Engineer: The target is a PIN domain-containing protein from Anaerolineaceae: MKYCLDANVFIEPSKGWYAFDIAPAFWDALLEWRQKQILCSILPIYDEIVEHKEQNALVRWVKEHGKDFFLPLDEDAWIEFGNIADLVRRRYEDHIAEDFLDCSDPMVIAYARAHGLIVVTEEKWKNEDQKSNGKVGGKKIHIPNVCQLVEVQWISTVEMLRDLKFQFR

The starting minibinder is: MAYKFSFKQRQLIRFLQDDLEKRAKKKSGSSGKGSLSEFLSKAYKLLKEIKEEIAGKDPTEEQSDLIDDLIKEVKNFN

Backbone model:
């Protein structure tokens, strides 16, 4: 197992770039790599996608493949989540820290750290400035920035596709 | 409108209900690895945070009892 996929690895492609009717090979490749135990995602990501009220092709796809693709968090992942929560609350202003901790993002990073996996995400690095209170402010904490803090490697979907030598036909 | 557990709260509750139930059925979950002890400590802290958060937000008796029961179960596995 090498990669752990964030929600936007599914959501962004499904919206038009690699829509199911345009590029079924992308979705077939994800299933093949899951079957070979090269990559996974986690149950919190499944819940986030399914809890969106819009019924679409992505929701149908994840429901069909959910048991095999989206792994439950385990004890080691929850230990790492607690460590990430402590670090994030120390570095960031309370409101953005609590918003970040109440979504799937820290759970993906925690699972990846616990199991030595690479996080795959469409989020980009954000330059961060400390305020006069010593904490980082702003609107949102980004996955790459927290990955850096806890020494977890991260890559984009395209970088993963290149690593796995994926080719569209 | 009744209190609704947050996303994080629901993920932890689901995990603990499944994990503690499995351990209770095996009757041998108390002699765990060091990671089990560290997990139970982290889980206890997270559950106490949930209890404090819901106390001011009018939880149902069922919601309050669920959190109290999970706290008790985590303590019993120490």
């Amino acid at each position: 197992m090498k990669y752990c996929l964030d929600a936007n690895v599914f959501i962004e492609p499904s919206k038009g770039w690699y829509a199911f009717d345009i590029a079924p090979a992308f979705w077939d490749a994800l299933l093949e790599w899951r079957q070979k135990q090269i990559l996974c995602s986690i149950l919190p990501i499944y819940d986030e996608i399914v809890e969106h009220k819009e019924q679409n092709a992505l929701v149908r796809w994840v429901k069909e493949h959910g048991k095999d693709f989206f792994l439950p968090l385990d004890e080691d992942a929850w230990i790492e989540f607690g460590n990430i929560a402590d670090l994030v609350r120390r570095r960031y202003e309370d409101h953005i820290a609590e918003d970040f901790l109440d979504c799937s993002d820290p759970m993906v990073i925690a699972y990846a750290r616990a199991h030595g996996l690479i996080v795959v995400t469409e989020e980009k690095w954000k330059n961060e400035d400390q305020k006069s209170n010593g904490k980082v402010g702003g609107k949102k904490i980004h996955i790459p920035n927290v990955c850096q803090l806890v020494e977890v490697q991260w890559i984009s979907t395209v970088e993963m596709l290149r690593d796995l030598k994926f080719q569209f036909r | 409108m009744a209190y609704k557990f947050s996303f994080k709260q629901r993920q932890l509750i689901r995990f603990l209900q499944d994990d503690l139930e499995k351990r209770a059925k095996k009757k041998s979950g108390s002699s765990g690895k060091g990671s089990l002890s560290e997990f139970l400590s982290k889980a206890y802290k997270l559950l106490k945070e949930i209890k404090e958060e819901i106390a001011g937000k009018d939880p149902t008796e069922e919601q309050s009892d669920l959190i109290d029961d999970l706290i008790k179960e985590v303590k019993n596995f120490n």

Analyst: All structures and binding effects here are model predictions, so experiments might show something different.

Engineer: The first round swaps binder Lys42 to Ala, in helix 2. The lysine hydrogen-bonds to target Asn83 and forms a salt bridge with Asp86. What happens?

Analyst: The variant ranks better and becomes the current lead. Ala42 gives up those polar contacts to rest against target Ile79, while binder Leu46 gains contact with target Trp78. A small, helix-friendly side chain may let helix 2 settle against this hydrophobic patch.

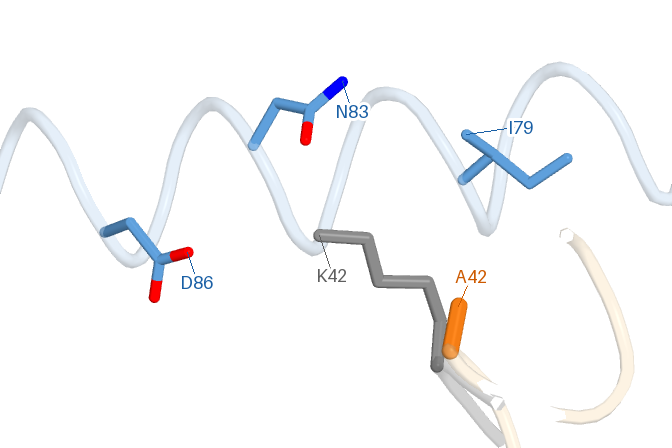
Binder Lys42 to Ala, with the old side chain gray, the new one orange, and target Ile79, Asn83 and Asp86 blue. Throughout, dashed lines are the polar contacts of just the one model drawn; a bond that most other predictions lack is treated as absent in the text.

Engineer: What about binder Phe7 to Trp, in helix 1? Phe7 sits among target Pro44, Asp102, Cys103, Ser104 and Met107, with a backbone hydrogen bond to Asp102.

Analyst: It is predicted to bind far more weakly. Trp7 keeps the other neighbors but loses target Asp102, hydrogen bond included. The larger ring probably nudges the backbone out of place.

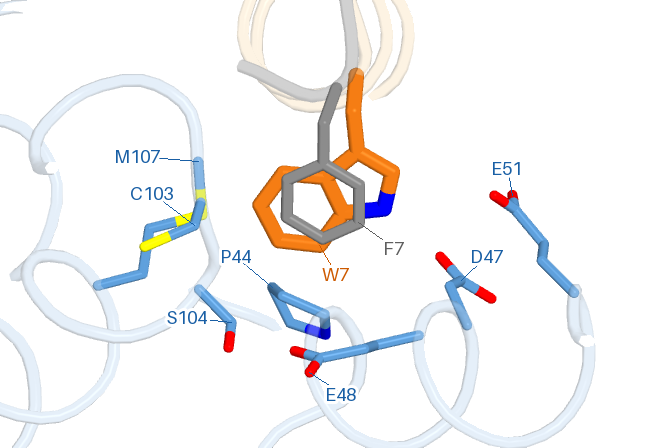
Binder Phe7 to Trp, with target residues including Pro44, Cys103, Ser104 and Met107.

Engineer: Next is binder Ser64 to Lys, in helix 3, where the serine has no stable contact with the target.

Analyst: It ranks about the same, so the current lead stays. Lys64 finds no lasting partner either. Binder Leu46 loses contact with target Trp78, apparently at little cost.

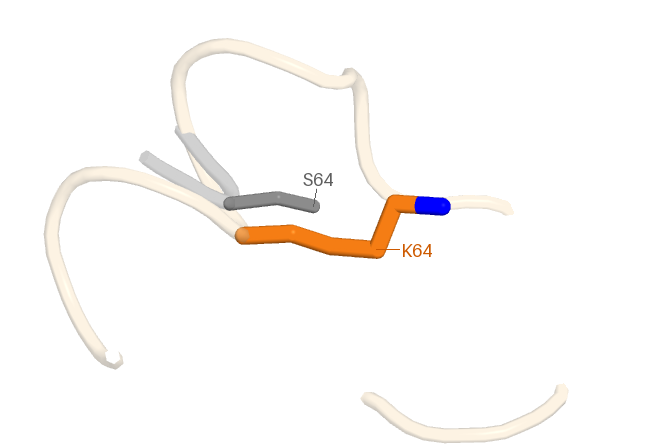
Binder Ser64 to Lys, with no target residue close enough to draw.

Engineer: And binder Phe15 to Ala? This helix 1 ring lies against target Leu73, Asp74, Glu75 and Trp78.

Analyst: That swap underperforms badly in silico. Ala15 reaches only target Trp78. Binder Lys45 also loses target Asp86, and binder Leu46 loses target Trp78 and Phe81, suggesting that the ring's fit helps seat helix 2 as well.

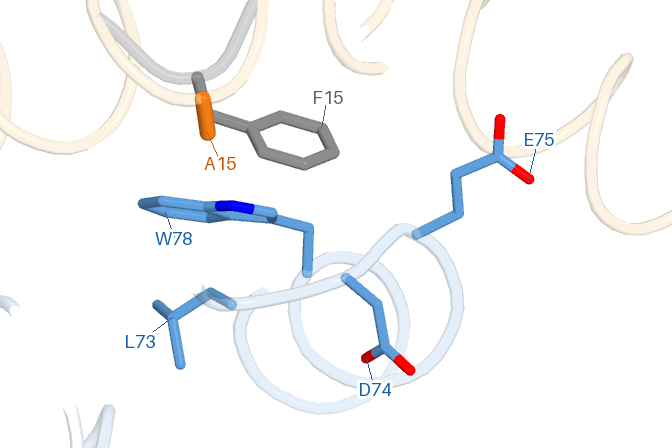
Binder Phe15 to Ala, beside target Leu73, Asp74, Glu75 and Trp78.

Engineer: Binder Glu49, in helix 2, forms a salt bridge with target Arg89. How does Glu49 to Leu fare?

Analyst: It ranks far worse. Leu49 has no persistent target contact, and binder Lys45 and Leu46 lose the same partners as in the previous round. A well-placed negative charge seems to tether this part of the helix.

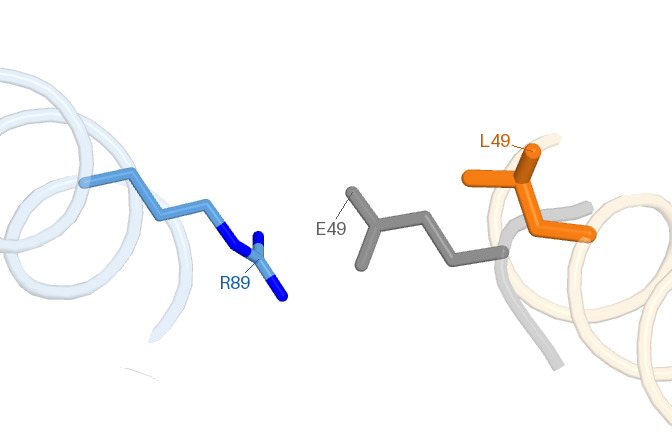
Binder Glu49 to Leu, near target Arg89.

Engineer: This round combines binder Lys22 to Ala in helix 1 and Glu38 to Asp in helix 2. Lys22 has no regular target partner, while Glu38 touches target Ile79.

Analyst: Together they outperform the current lead in silico, and both are carried forward. Ala22 still has no partner and Asp38 still touches target Ile79. These contacts don't explain the gain, and neither swap can take sole credit.

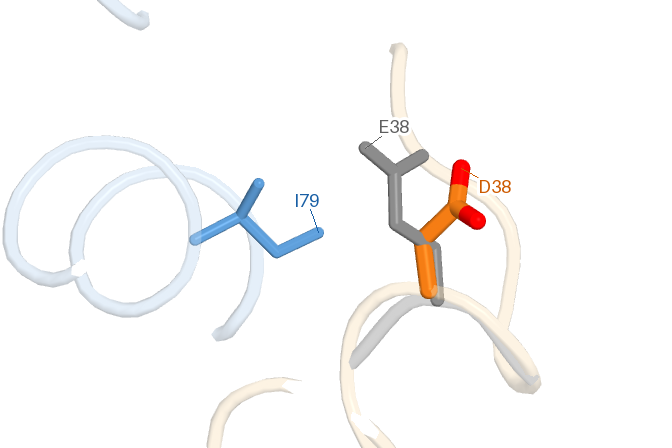
Binder Glu38 to Asp, next to target Ile79.

Engineer: What does binder Leu12 to Val do? The leucine, in helix 1, leans on target Trp78.

Analyst: Predicted binding is weaker. Val12 still meets target Trp78, but binder Phe39 loses target Trp78 and Ile79. The shorter, beta-branched side chain may support the neighboring packing less well.

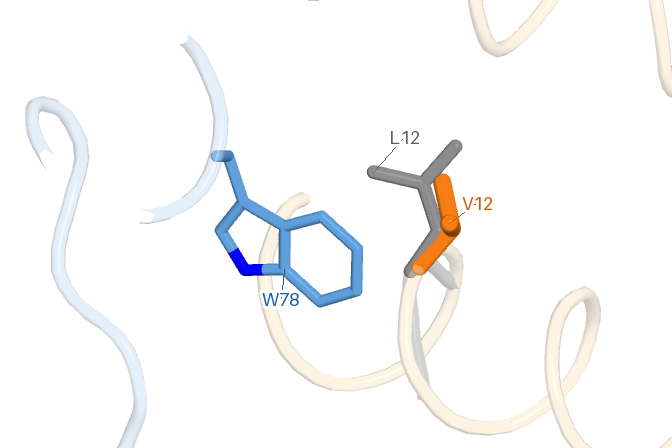
Binder Leu12 to Val, beside target Trp78.

Engineer: Now take binder Phe15 to Tyr, adding a hydroxyl to the ring that contacts target Leu73, Asp74, Glu75 and Trp78.

Analyst: The design ranks far worse. Tyr15 keeps the rest of that patch but loses target Glu75, as does binder Asp19. Perhaps the site has no room for the hydroxyl, or cannot repay the cost of removing it from water.

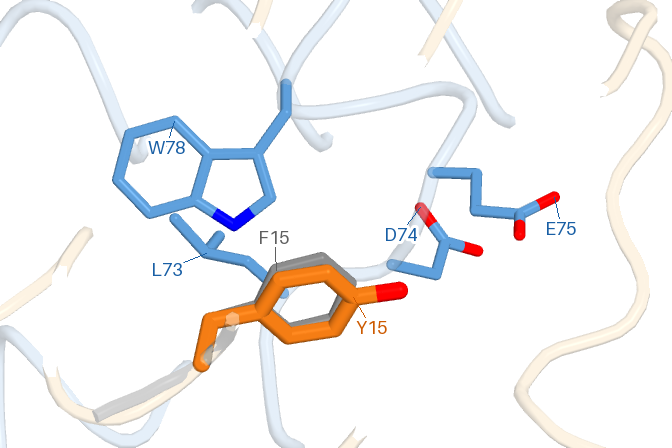
Binder Phe15 to Tyr, with target Leu73, Asp74, Glu75 and Trp78.

Engineer: How about binder Phe15 to Leu together with Glu49 to Gly? Phe15 covers that same patch, and Glu49 pairs with target Arg89.

Analyst: The pair underperforms by a wide margin in silico. No reliable binding arrangement emerges, so the new contacts are unknown. Losing the ring, the charge or some helix stability could each contribute.

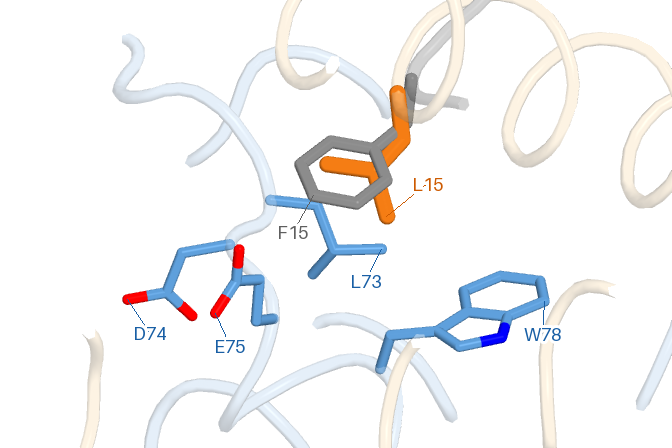
Binder Phe15 to Leu, with target Leu73, Asp74, Glu75 and Trp78.

Engineer: In helix 1, binder Arg10 makes a salt bridge with target Glu51. What comes of Arg10 to Lys?

Analyst: Predicted binding is essentially unchanged, and the current lead keeps arginine. Lys10 holds no consistent target contact, which suggests that this salt bridge contributes little.

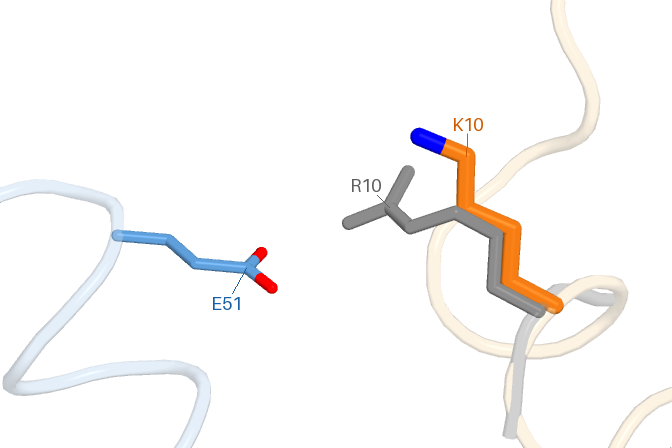
Binder Arg10 to Lys, near target Glu51.

Engineer: Next come binder Phe15 to Tyr and Phe39 to Ala together. Phe15 touches target Leu73, Asp74, Glu75 and Trp78, while Phe39, in helix 2, touches target Glu75, Trp78 and Ile79.

Analyst: This variant is expected to bind much more weakly. Tyr15 loses target Leu73, and Ala39 only grazes target Glu75. Binder Asp19, Ala42 and Leu46 lose their packing against target Glu75, Ile79 and Phe81, respectively. The interface appears to loosen, but Tyr15 alone already ranks far worse, so Ala39's share is unclear.

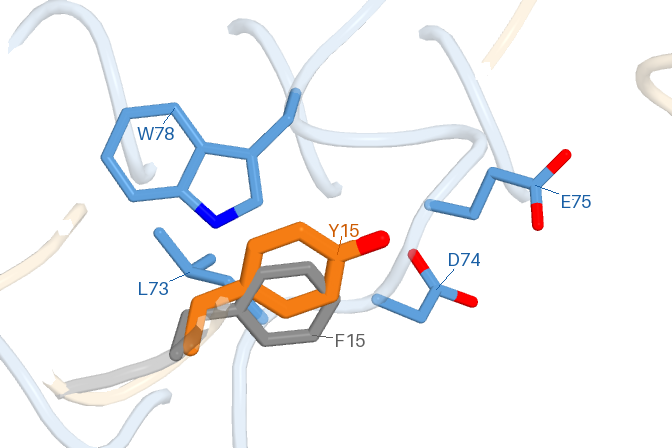
Binder Phe15 to Tyr in the double swap, with target Leu73, Asp74, Glu75 and Trp78.

Engineer: Binder Gly34 sits in the loop between helices 1 and 2, without a stable target contact. What about Gly34 to Tyr?

Analyst: It is predicted to bind more tightly and becomes the current lead. Tyr34 lies against target Asp76, Ile79 and Glu80, with a backbone hydrogen bond to Asp76 and a hydrogen bond to Glu80. Binder Lys33 gains a salt bridge to target Glu80, though binder Phe39 loses target Trp78. Tyrosine's mix of ring and polar group likely suits this partly hydrophobic, partly acidic surface.

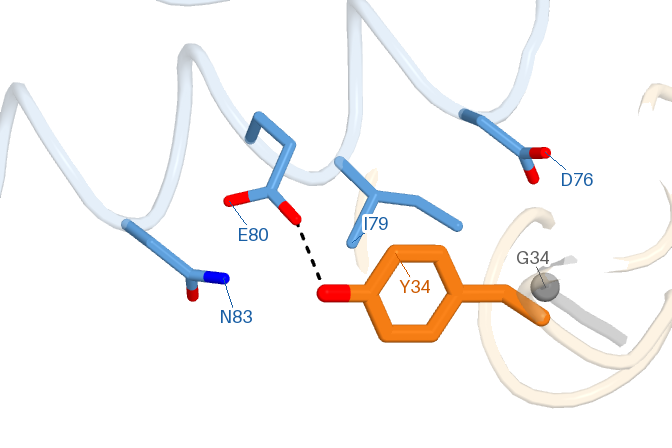
Binder Gly34 to Tyr, with target Asp76, Ile79, Glu80 and Asn83.

Engineer: And binder Glu49 to Asp? The glutamate bridges to target Arg89 and lies near the like-charged target Asp86.

Analyst: It ranks far worse, and the modelled placement is too uncertain to assign contacts. Since the charge is preserved, reach may be what matters: aspartate is one methylene shorter. It is also less favorable in helices.

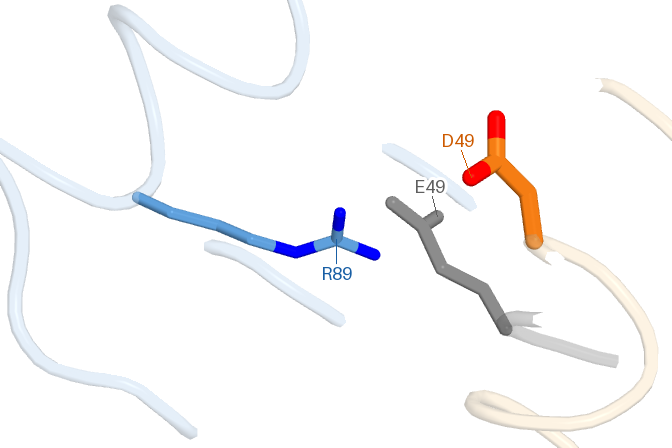
Binder Glu49 to Asp near target Arg89, with the variant laid onto the earlier design's pose.

Engineer: What happens with binder Arg10 to Pro, replacing the helix 1 partner of target Glu51?

Analyst: It underperforms heavily in silico. Pro10 has no lasting target contact, and the binder docks differently. Lysine loses the same salt bridge without penalty, so the likelier cause is proline distorting the helix, since it lacks a backbone amide hydrogen.

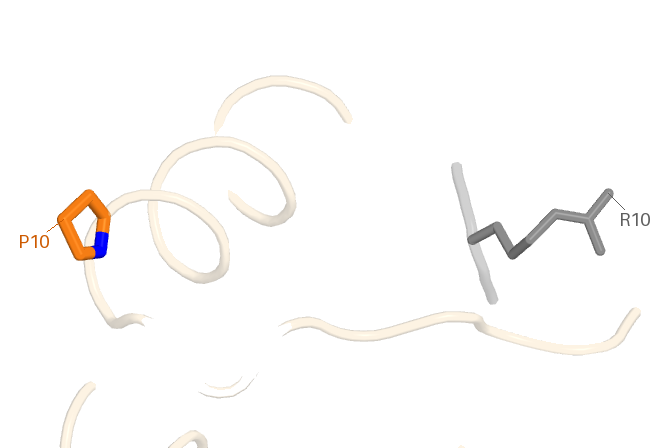
Binder Arg10 to Pro, with the old binder laid onto the new pose and no target residue close enough to draw.

Engineer: In helix 2, binder Lys45 forms a salt bridge with target Asp86. How does Lys45 to His do?

Analyst: Predicted binding is far weaker. His45 has no steady partner, and the binder shifts. Its Lys8 loses packing against target Asp102 and Met107, and its Phe15 loses target Leu73. Binder Glu62 now meets target Ala85 and Arg89, and binder Leu66 meets target Trp78. Histidine, shorter and mostly neutral, probably cannot maintain a bridge that helps position the binder.

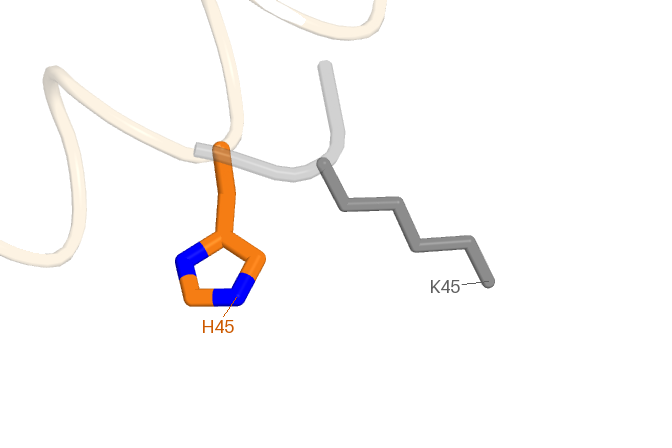
Binder Lys45 to His, with the old binder laid onto the new pose and no target residue close enough to draw.

Engineer: Which design comes out best overall?

Analyst: The one carrying Lys22 to Ala, Gly34 to Tyr, Glu38 to Asp and Lys42 to Ala. It ranks far better than the start, with a confidently predicted interface: MAYKFSFKQRQLIRFLQDDLEARAKKKSGSSGKYSLSDFLSAAYKLLKEIKEEIAGKDPTEEQSDLIDDLIKEVKNFN

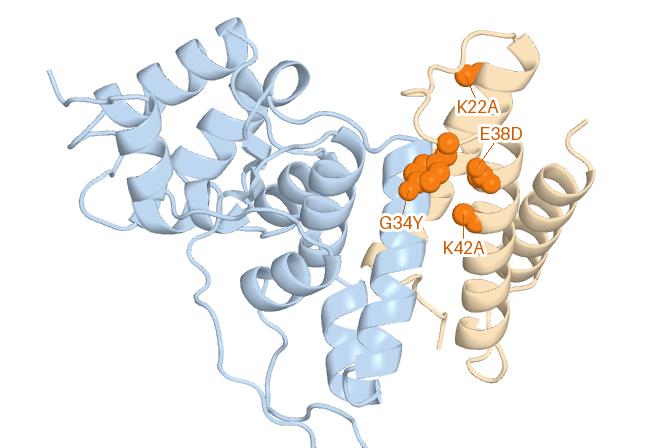
The final complex, with the target pale blue, the binder pale orange and side chains that differ from the start as orange spheres.

Engineer: So what does this target want from a binder?

Analyst: On binder helix 1, the predictions favor closely fitted hydrophobic side chains: Phe7 by target Pro44 and Met107, and Leu12 and Phe15 around target Trp78. Binder Ser6 and Lys8 hydrogen-bond to target Asp102, and binder Gln11 and Arg14 engage target Asp47, though no swap tests them.

On binder helix 2, they favor a small Ala42 against target Ile79 and long, charged Lys45 and Glu49 facing target Asp86 and Arg89, respectively. In the binder's loop, Tyr34 extends the interface to target Asp76 and Glu80.

Lysine is tolerated at binder positions 10 and 64. The predictions disfavor enlarging Phe7, shortening Leu12, shrinking or hydroxylating Phe15, placing proline at position 10, and sacrificing charge or reach at positions 45 and 49.